# A nanobody interface on E_1r26

A tryptophan on a helix of the target protein E_1r26 marks the site for this nanobody. Around it lie a helix rich in charged residues and a pair of strands joined by a short loop. All structures and outcomes here are computational predictions, untested by experiment.

Target sequence: MARPSNVKPSPHVIKSLEELREATASNRISVIVFTHPDSKRSKEIKEKLKKLAEEFPDVDIYLVDTSTNPEAREWYNITSVPTFVIEKGGEPLGEVKGPDIDKLRETLDELLARLEHHHHHH

Starting nanobody: QVQLQESGGGLVQAGGSLRLSCAASGSTSSIRGMGWYRQAPGKQRELVAAIINSGITAYANSVKGRFTISRDNAANTVYLQMNSLKPEDTAVYYCNVRLKGEGYLAPPYWGQGTQVTVSS

Computed backbone of the complex, before any changes:
Amino acid sequence: MARPSNVKPSPHVIKSLEELREATASNRISVIVFTHPDSKRSKEIKEKLKKLAEEFPDVDIYLVDTSTNPEAREWYNITSVPTFVIEKGGEPLGEVKGPDIDKLRETLDELLARLEHHHHHH
Amino acid sequence: QVQLQESGGGLVQAGGSLRLSCAASGSTSSIRGMGWYRQAPGKQRELVAAIINSGITAYANSVKGRFTISRDNAANTVYLQMNSLKPEDTAVYYCNVRLKGEGYLAPPYWGQGTQVTVSS
Repeated sequence: MARPSNVKPSPHVIKSLEELREATASNRISVIVFTHPDSKRSKEIKEKLKKLAEEFPDVDIYLVDTSTNPEAREWYNITSVPTFVIEKGGEPLGEVKGPDIDKLRETLDELLARLEHHHHHH
Repeated sequence: QVQLQESGGGLVQAGGSLRLSCAASGSTSSIRGMGWYRQAPGKQRELVAAIINSGITAYANSVKGRFTISRDNAANTVYLQMNSLKPEDTAVYYCNVRLKGEGYLAPPYWGQGTQVTVSS
């Protein structure tokens, strides 16, 4: 059974570790984007993340500002920003360090293709 | 390497309490965090509660206010105090450990599990 929950395409801003953990427990792929307001590279990726959200409607994107979410930063052991963490059902699937949106897109394409192939029965 | 010894599971009536323990041994100075997960028959394993070295904790929504994770001052044992137990808390409870210096994708070290059964 496939249904898009919440057809809103924009990244969702996370305000606490508890909120993050609840959000990423879903059966959809979650991309967690760790940022910092003083990081120019983190600011640069925001427009690209909006585009990415439109390209991958089956993926949820969450923004976590490490300056206001130190517990999430520590929980995920984030040592540099931006960092992208990819989860499904709370299980780690991937990590991309640095502002490399192209690598993130490539990783998502591979993960989605692998999961779609694995669950298809012909 | 780290070895985990879980204890404290059992049969309890709804509304009752249990306290689970997980003692770590071996290379315990390398531990970054410890947690409790549970798996009921036919369901996926889910986080119940976890604590990292700094004392930061996280809980599943289904257990907030009823379960409390705590850590021994020696930092080698974690406990899960489970109050107001419900039949839906019935599961095998697993302790796990994550180590310093391992990447996000590294699997945690798991204990063998302890059965918790809550009767109505």

Numbering is sequential along each chain and follows no antibody scheme. Each design is made from, and compared with, the best one so far, called the template.

## The CDR loops around target Trp75

The first design carries I52D/L105F. In the starting nanobody, Ile52 of CDR2 rests against target Glu74 and Trp75, while Leu105 of CDR3 lies along target Pro92, Leu93 and Gly94. The pair is predicted to weaken binding and is dropped. The complex cannot be modelled reliably, so the new contacts are unknown. An aspartate beside Glu74 may suffer charge repulsion, though either edit could be responsible.

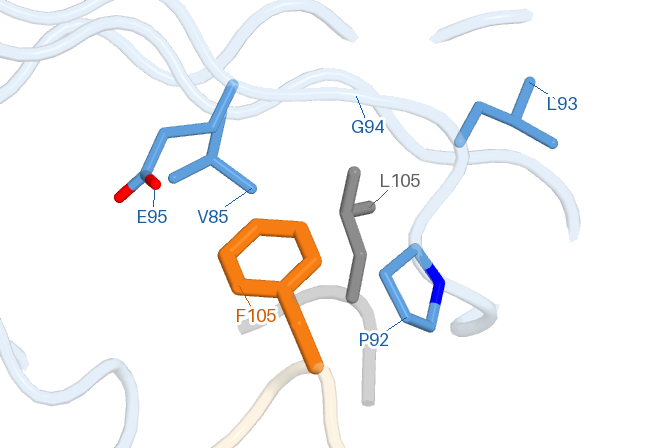
L105F near target Val85 and Pro92 to Glu95, with the old side chain gray, the new one orange and the target's residues blue. The close-ups each come from a single predicted structure, whose polar contacts are dashed; only those that persist from model to model count as bonds in the text.

R32A/L105I changes the same leucine along with Arg32 of CDR1, which hydrogen bonds to the backbone of target Glu74 and Trp75 and touches Asn77. This design is predicted to bind much worse, so the template stays. Again no dependable placement emerges. Alanine cannot make the arginine's side-chain hydrogen bonds, and the β-branched isoleucine may fit the strand poorly.

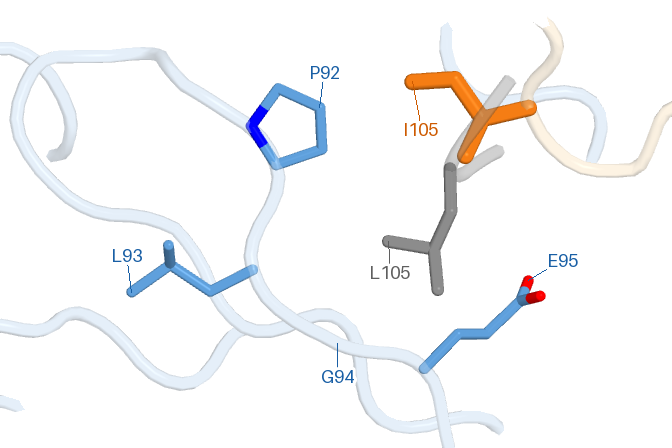
L105I, laid onto the template's pose, beside target Pro92 to Glu95.

In S54K/Y104V, the outgoing Ser54 hydrogen bonds to target Glu74. Tyr104 sits among target Tyr76, Val85, Glu87 and Pro92, with a hydrogen bond to Glu87. Predicted binding is about the same, and the edits are not kept. Lys54 forms a salt bridge with Glu74, while Val104 retains the hydrophobic neighbours, loses Glu87 and reaches target Glu95. Elsewhere, binder Tyr37 gains hydrogen bonds and Ala50 loses target Trp75, so gains and losses may cancel.

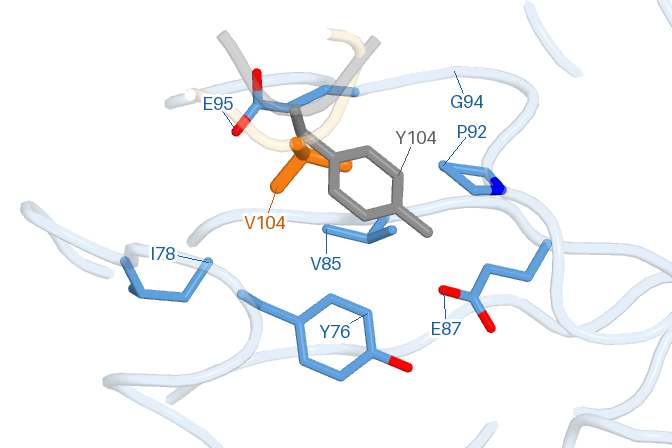
Y104V among target Tyr76, Val85, Glu87, Pro92 and Glu95.

T28I/G33E alters two CDR1 residues, neither in regular contact with the target. It is predicted to strengthen binding and becomes the template. Ile28 still has no lasting partner, but Glu33 forms a salt bridge with target Arg21 and leans on Trp75. The nanobody shifts, bringing framework Tyr37, Gln44 and Leu47 to target Glu91, Lys88 and Ala25, respectively. The new charge pair is the likeliest cause, although a contribution from Ile28 cannot be excluded.

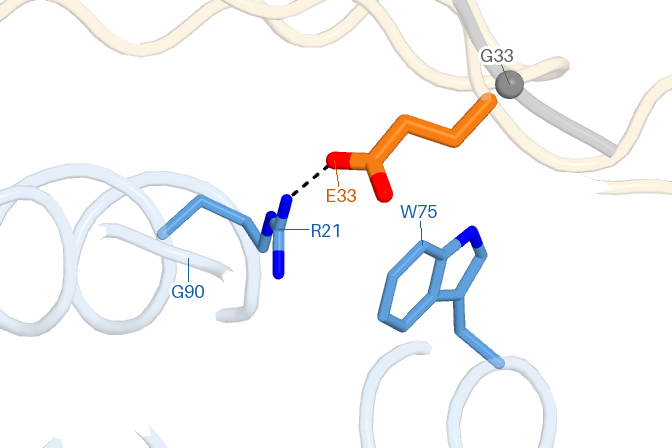
G33E with target Arg21, Trp75 and Gly90, the old binder laid onto the new pose.

N53S/G101T replaces Asn53 of CDR2, which only grazes target Trp75, and Gly101 of CDR3, which has no regular target partner. The edits are predicted to destabilize the complex greatly and are discarded. Ser53 brushes target Glu74, Thr101 finds no partner, and binder Gln44 loses its bond to target Lys88. The local contacts do not explain so large a loss. Possibly CDR3 needs a backbone shape that glycine adopts most easily.

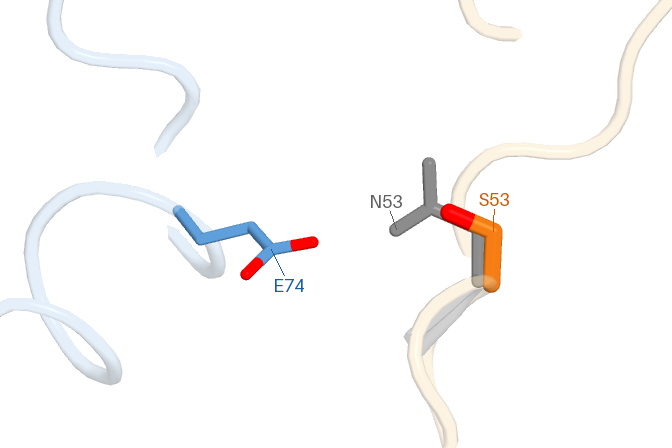
N53S near target Glu74, the old binder laid onto the new pose.

G101S/L105T edits that glycine together with Leu105, which now touches target Pro92 and Gly94. Much weaker binding is predicted, and the template stands. Ser101 makes no lasting contact, and Thr105 keeps only Gly94. The nanobody slides, regaining CDR2 contacts with target Glu74 and Trp75 but losing framework contacts with Glu91 and Lys88. Reduced hydrophobic cover of Pro92 and a less flexible loop are both plausible causes.

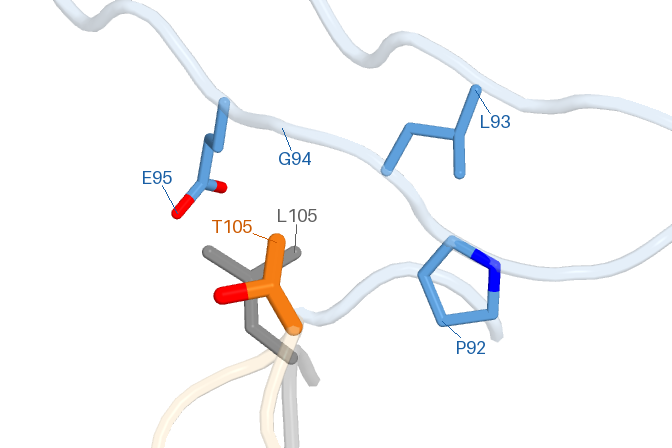
L105T beside target Pro92 to Glu95.

## The target's Arg21 helix and the facing loops

R32L/N53V replaces Arg32, which in this template lies against target Trp75, and Asn53, which skims the same ring. The design is predicted to bind better, and both edits are carried forward. Leu32 nestles against target Leu17, Arg21 and Trp75, while Val53 meets Glu18. The nanobody shifts again, adding hydrogen bonds from Tyr37 to the backbone of target Gly89 and from the Leu47 backbone to target Asn27. Leucine probably suits this partly nonpolar patch and avoids a positive charge beside Arg21, but its effect cannot be separated from the valine's.

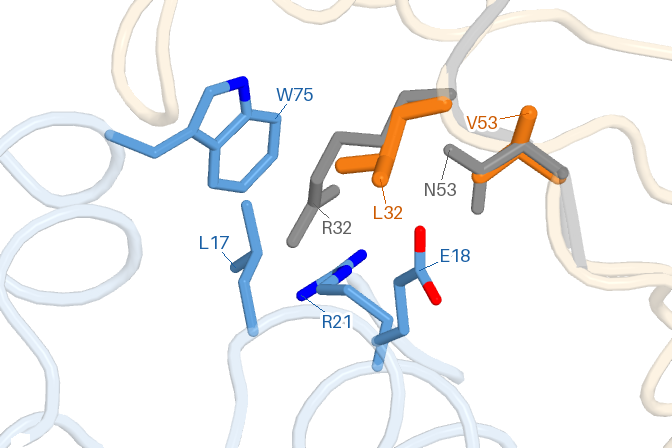
R32L/N53V with target Leu17, Glu18, Arg21 and Trp75, the old binder laid onto the new pose.

L32Y/E33F puts aromatic rings in place of that leucine and of Glu33, the salt-bridge partner of target Arg21. This is predicted to weaken binding sharply and is not kept. The nanobody docks differently, with Tyr32 hydrogen bonding to the backbone of target Glu74 and Asn77, and Phe33 against Trp75. Loss of the charge pair, perhaps combined with excess bulk, likely releases CDR1 from the Arg21 helix.

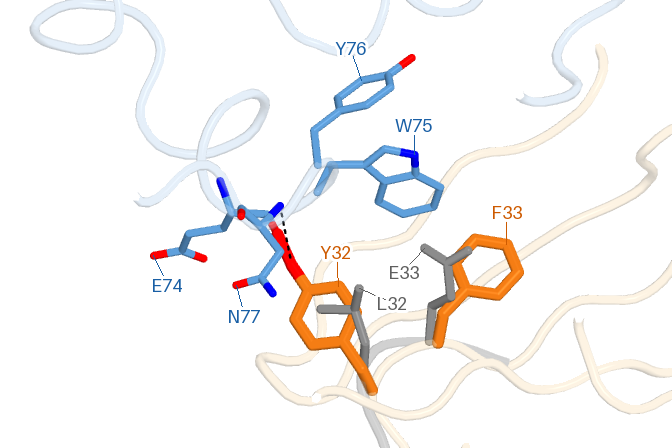
L32Y/E33F with target Glu74 to Asn77, the old binder laid onto the new pose.

G101T/P108S changes two CDR3 residues that make no consistent contact with the target. The complex is predicted to be far less stable, leaving the template as it is. The binding orientation changes, with Thr101 still unpartnered and Ser108 just reaching target Glu91. Direct contacts offer little explanation, but glycine and proline both influence backbone shape and may hold this loop in its binding conformation.

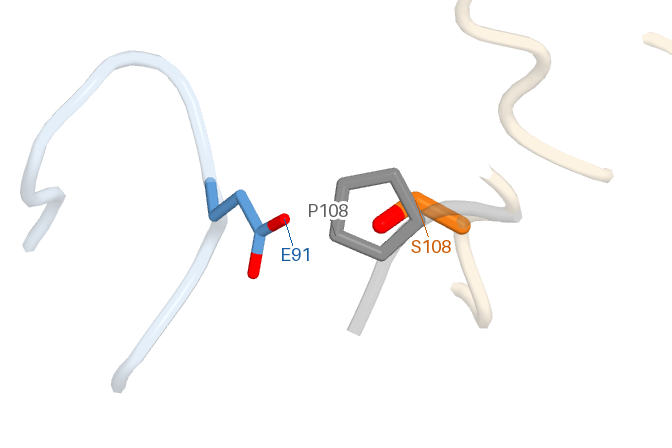
P108S near target Glu91, the old binder laid onto the new pose.

V53S/P108S combines the same proline edit with a change to Val53, which rests on target Glu18. It is predicted to bind much worse and is set aside. In a different orientation, Ser53 loses touch with the target and Ser108 grazes target Glu91 and Pro92. Lost valine packing or an altered CDR3 could each account for this.

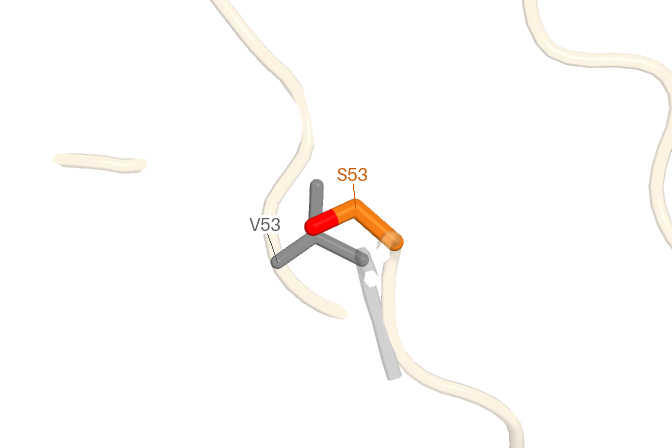
V53S, the old binder laid onto the new pose, with no target residue near enough to draw.

## CDR2 on the helix and CDR3 beside the strands

In I56N/L105R, the outgoing Ile56 contacts target Glu22, and Leu105 by now only brushes target Asn77. The pair is predicted to stabilize the complex and joins the template. Asn56 stays against Glu22 and adds a hydrogen bond to it. Arg105 forms a salt bridge with target Glu95 and a hydrogen bond to the Tyr76 backbone. Both edits put hydrogen-bond donors next to acidic residues, so both may contribute.

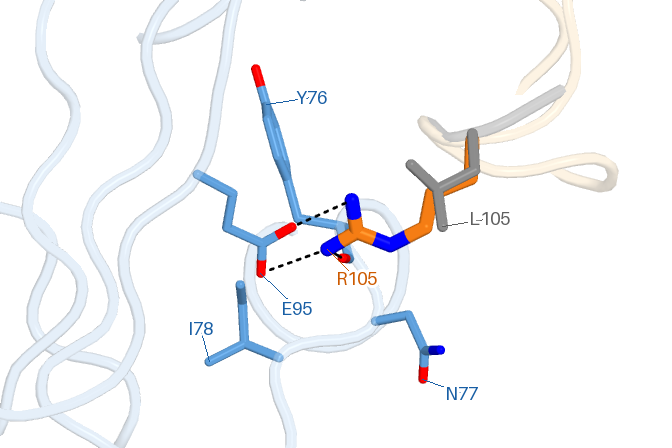
L105R with target Tyr76, Asn77, Ile78 and Glu95.

I52L/L99A changes Ile52, now lying across target Glu18, Arg21 and Glu22, and Leu99 of CDR3, whose backbone hydrogen bonds to target Trp75. Predicted binding falls steeply, and neither edit is kept. The nanobody shifts, Leu52 sits against target Leu17 and Glu18, and Ala99 loses the bond to Trp75. Binder Leu32 also leaves target Leu17 and Arg21. Alanine has the same backbone groups as leucine, so the larger side chain may serve to hold the loop in position.

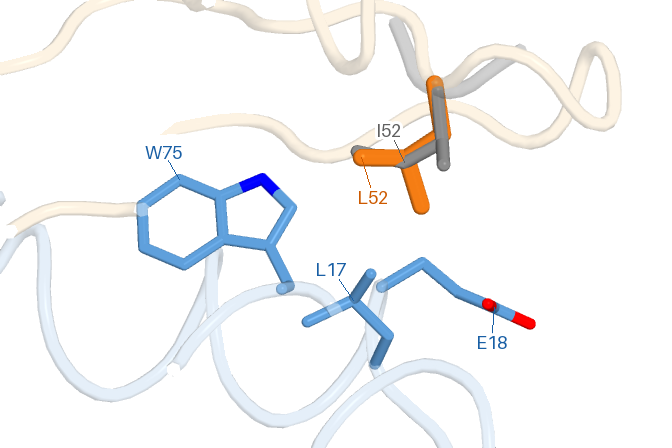
I52L with target Leu17, Glu18 and Trp75, the old binder laid onto the new pose.

I52L/L99F replaces the same two residues, this time with phenylalanine at 99. Binding is predicted to be essentially unchanged, and the template stays. Leu52 keeps the isoleucine's partners, and Phe99 preserves the backbone bond to target Trp75. Target Glu18 gains hydrogen bonds from binder Ser54 but loses its salt bridge to Lys100. Since these two designs differ only at 99, the earlier loss points to alanine, probably through its small size.

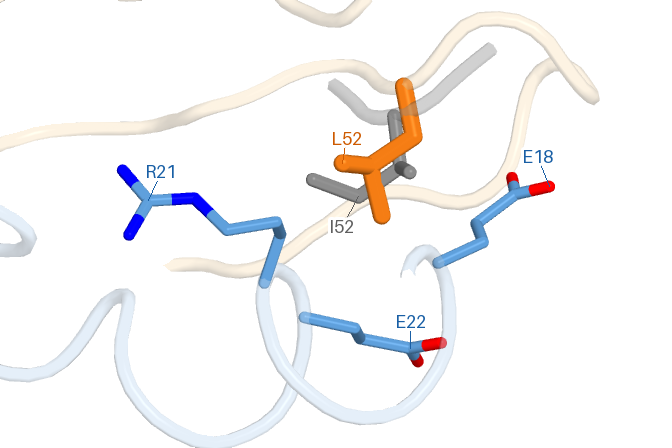
I52L against target Glu18, Arg21 and Glu22.

E33Y/Y104F edits Glu33, paired with target Arg21, and Tyr104. The tyrosine lies among target Trp75, Tyr76, Val85, Glu87 and Pro92, hydrogen bonding to Glu87 and, backbone to backbone, to Trp75. The edits are predicted to weaken binding greatly and are dropped. The modelled complex is too uncertain to show new contacts. Removing both the charge at 33 and the hydroxyl at 104 likely costs important polar interactions, though their shares are unknown.

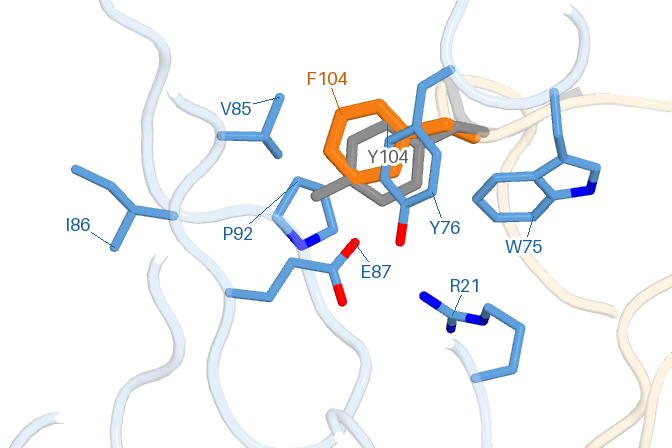
Y104F among target Trp75, Tyr76, Val85, Glu87 and Pro92.

I52L/Y104E changes Ile52 on the Arg21 helix and Tyr104 in that same pocket. The design is predicted to bind far worse, so the template is retained. Leu52 touches only target Glu18, Glu104 makes just a glancing contact with target Tyr76, and binder Glu33, Val53 and Asn56 lose packing against the helix. Because I52L is tolerated alongside L99F, glutamate is the likelier cause: it brings a negative charge to a largely hydrophobic pocket bordered by Glu87.

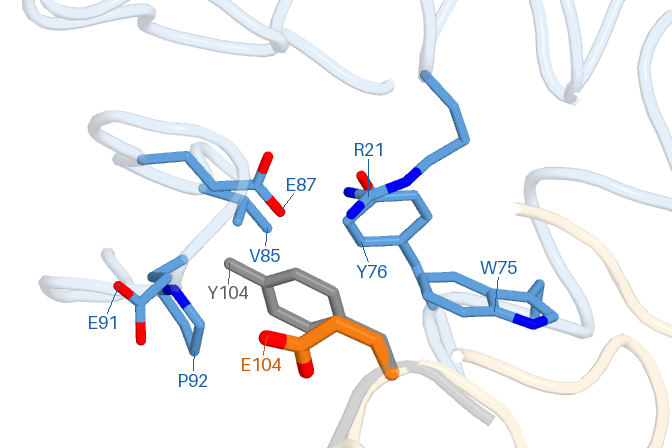
Y104E near target Trp75, Tyr76, Val85, Glu87 and Pro92.

## The whole interface

The best design is the template reached with I56N/L105R. It carries T28I/R32L/G33E/N53V/I56N/L105R, has a confidently modelled interface, and is predicted to bind much better than the starting nanobody.

Final sequence: QVQLQESGGGLVQAGGSLRLSCAASGSISSILEMGWYRQAPGKQRELVAAIIVSGNTAYANSVKGRFTISRDNAANTVYLQMNSLKPEDTAVYYCNVRLKGEGYRAPPYWGQGTQVTVSS

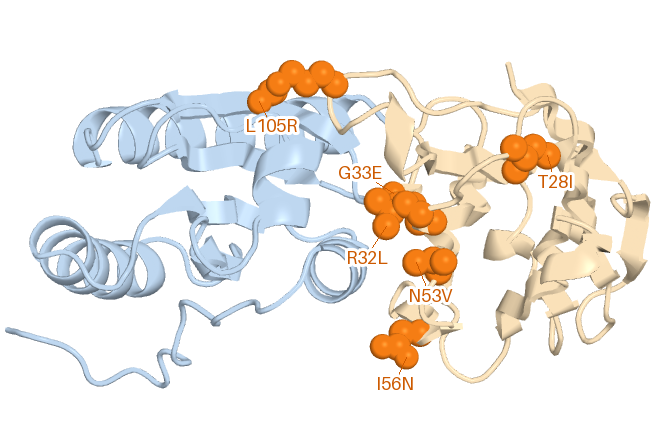
The final complex, with the target pale blue, the binder pale orange and side chains that differ from the start as orange spheres.

The predictions favor a binder that surrounds target Trp75 while matching the charges on either side. Facing the Arg21 helix, they favor a medium-sized aliphatic residue at binder position 32, an acid at 33, aliphatic packing at 52 and 53, and a hydrogen-bond donor at 56. In CDR3, they favor a large hydrophobic residue at 99, tyrosine at 104 for the pocket by target Tyr76 and Glu87, and arginine at 105 for target Glu95. Binder Lys100 adds salt bridges to target Glu18 and Glu71, while framework Tyr37, Arg45 and Trp110 gather around target Glu91.

The predictions disfavor aromatic rings at binder positions 32 and 33, acids at 52 and 104, serine at 53 and alanine at 99. Valine at 104 is tolerated in the starting design alongside S54K, but is untested in the final arrangement. Most of these preferences rest on paired edits and remain inferences. That includes the case for keeping Gly101 and Pro108: neither holds the target directly, yet every design that replaces one is predicted to bind much worse.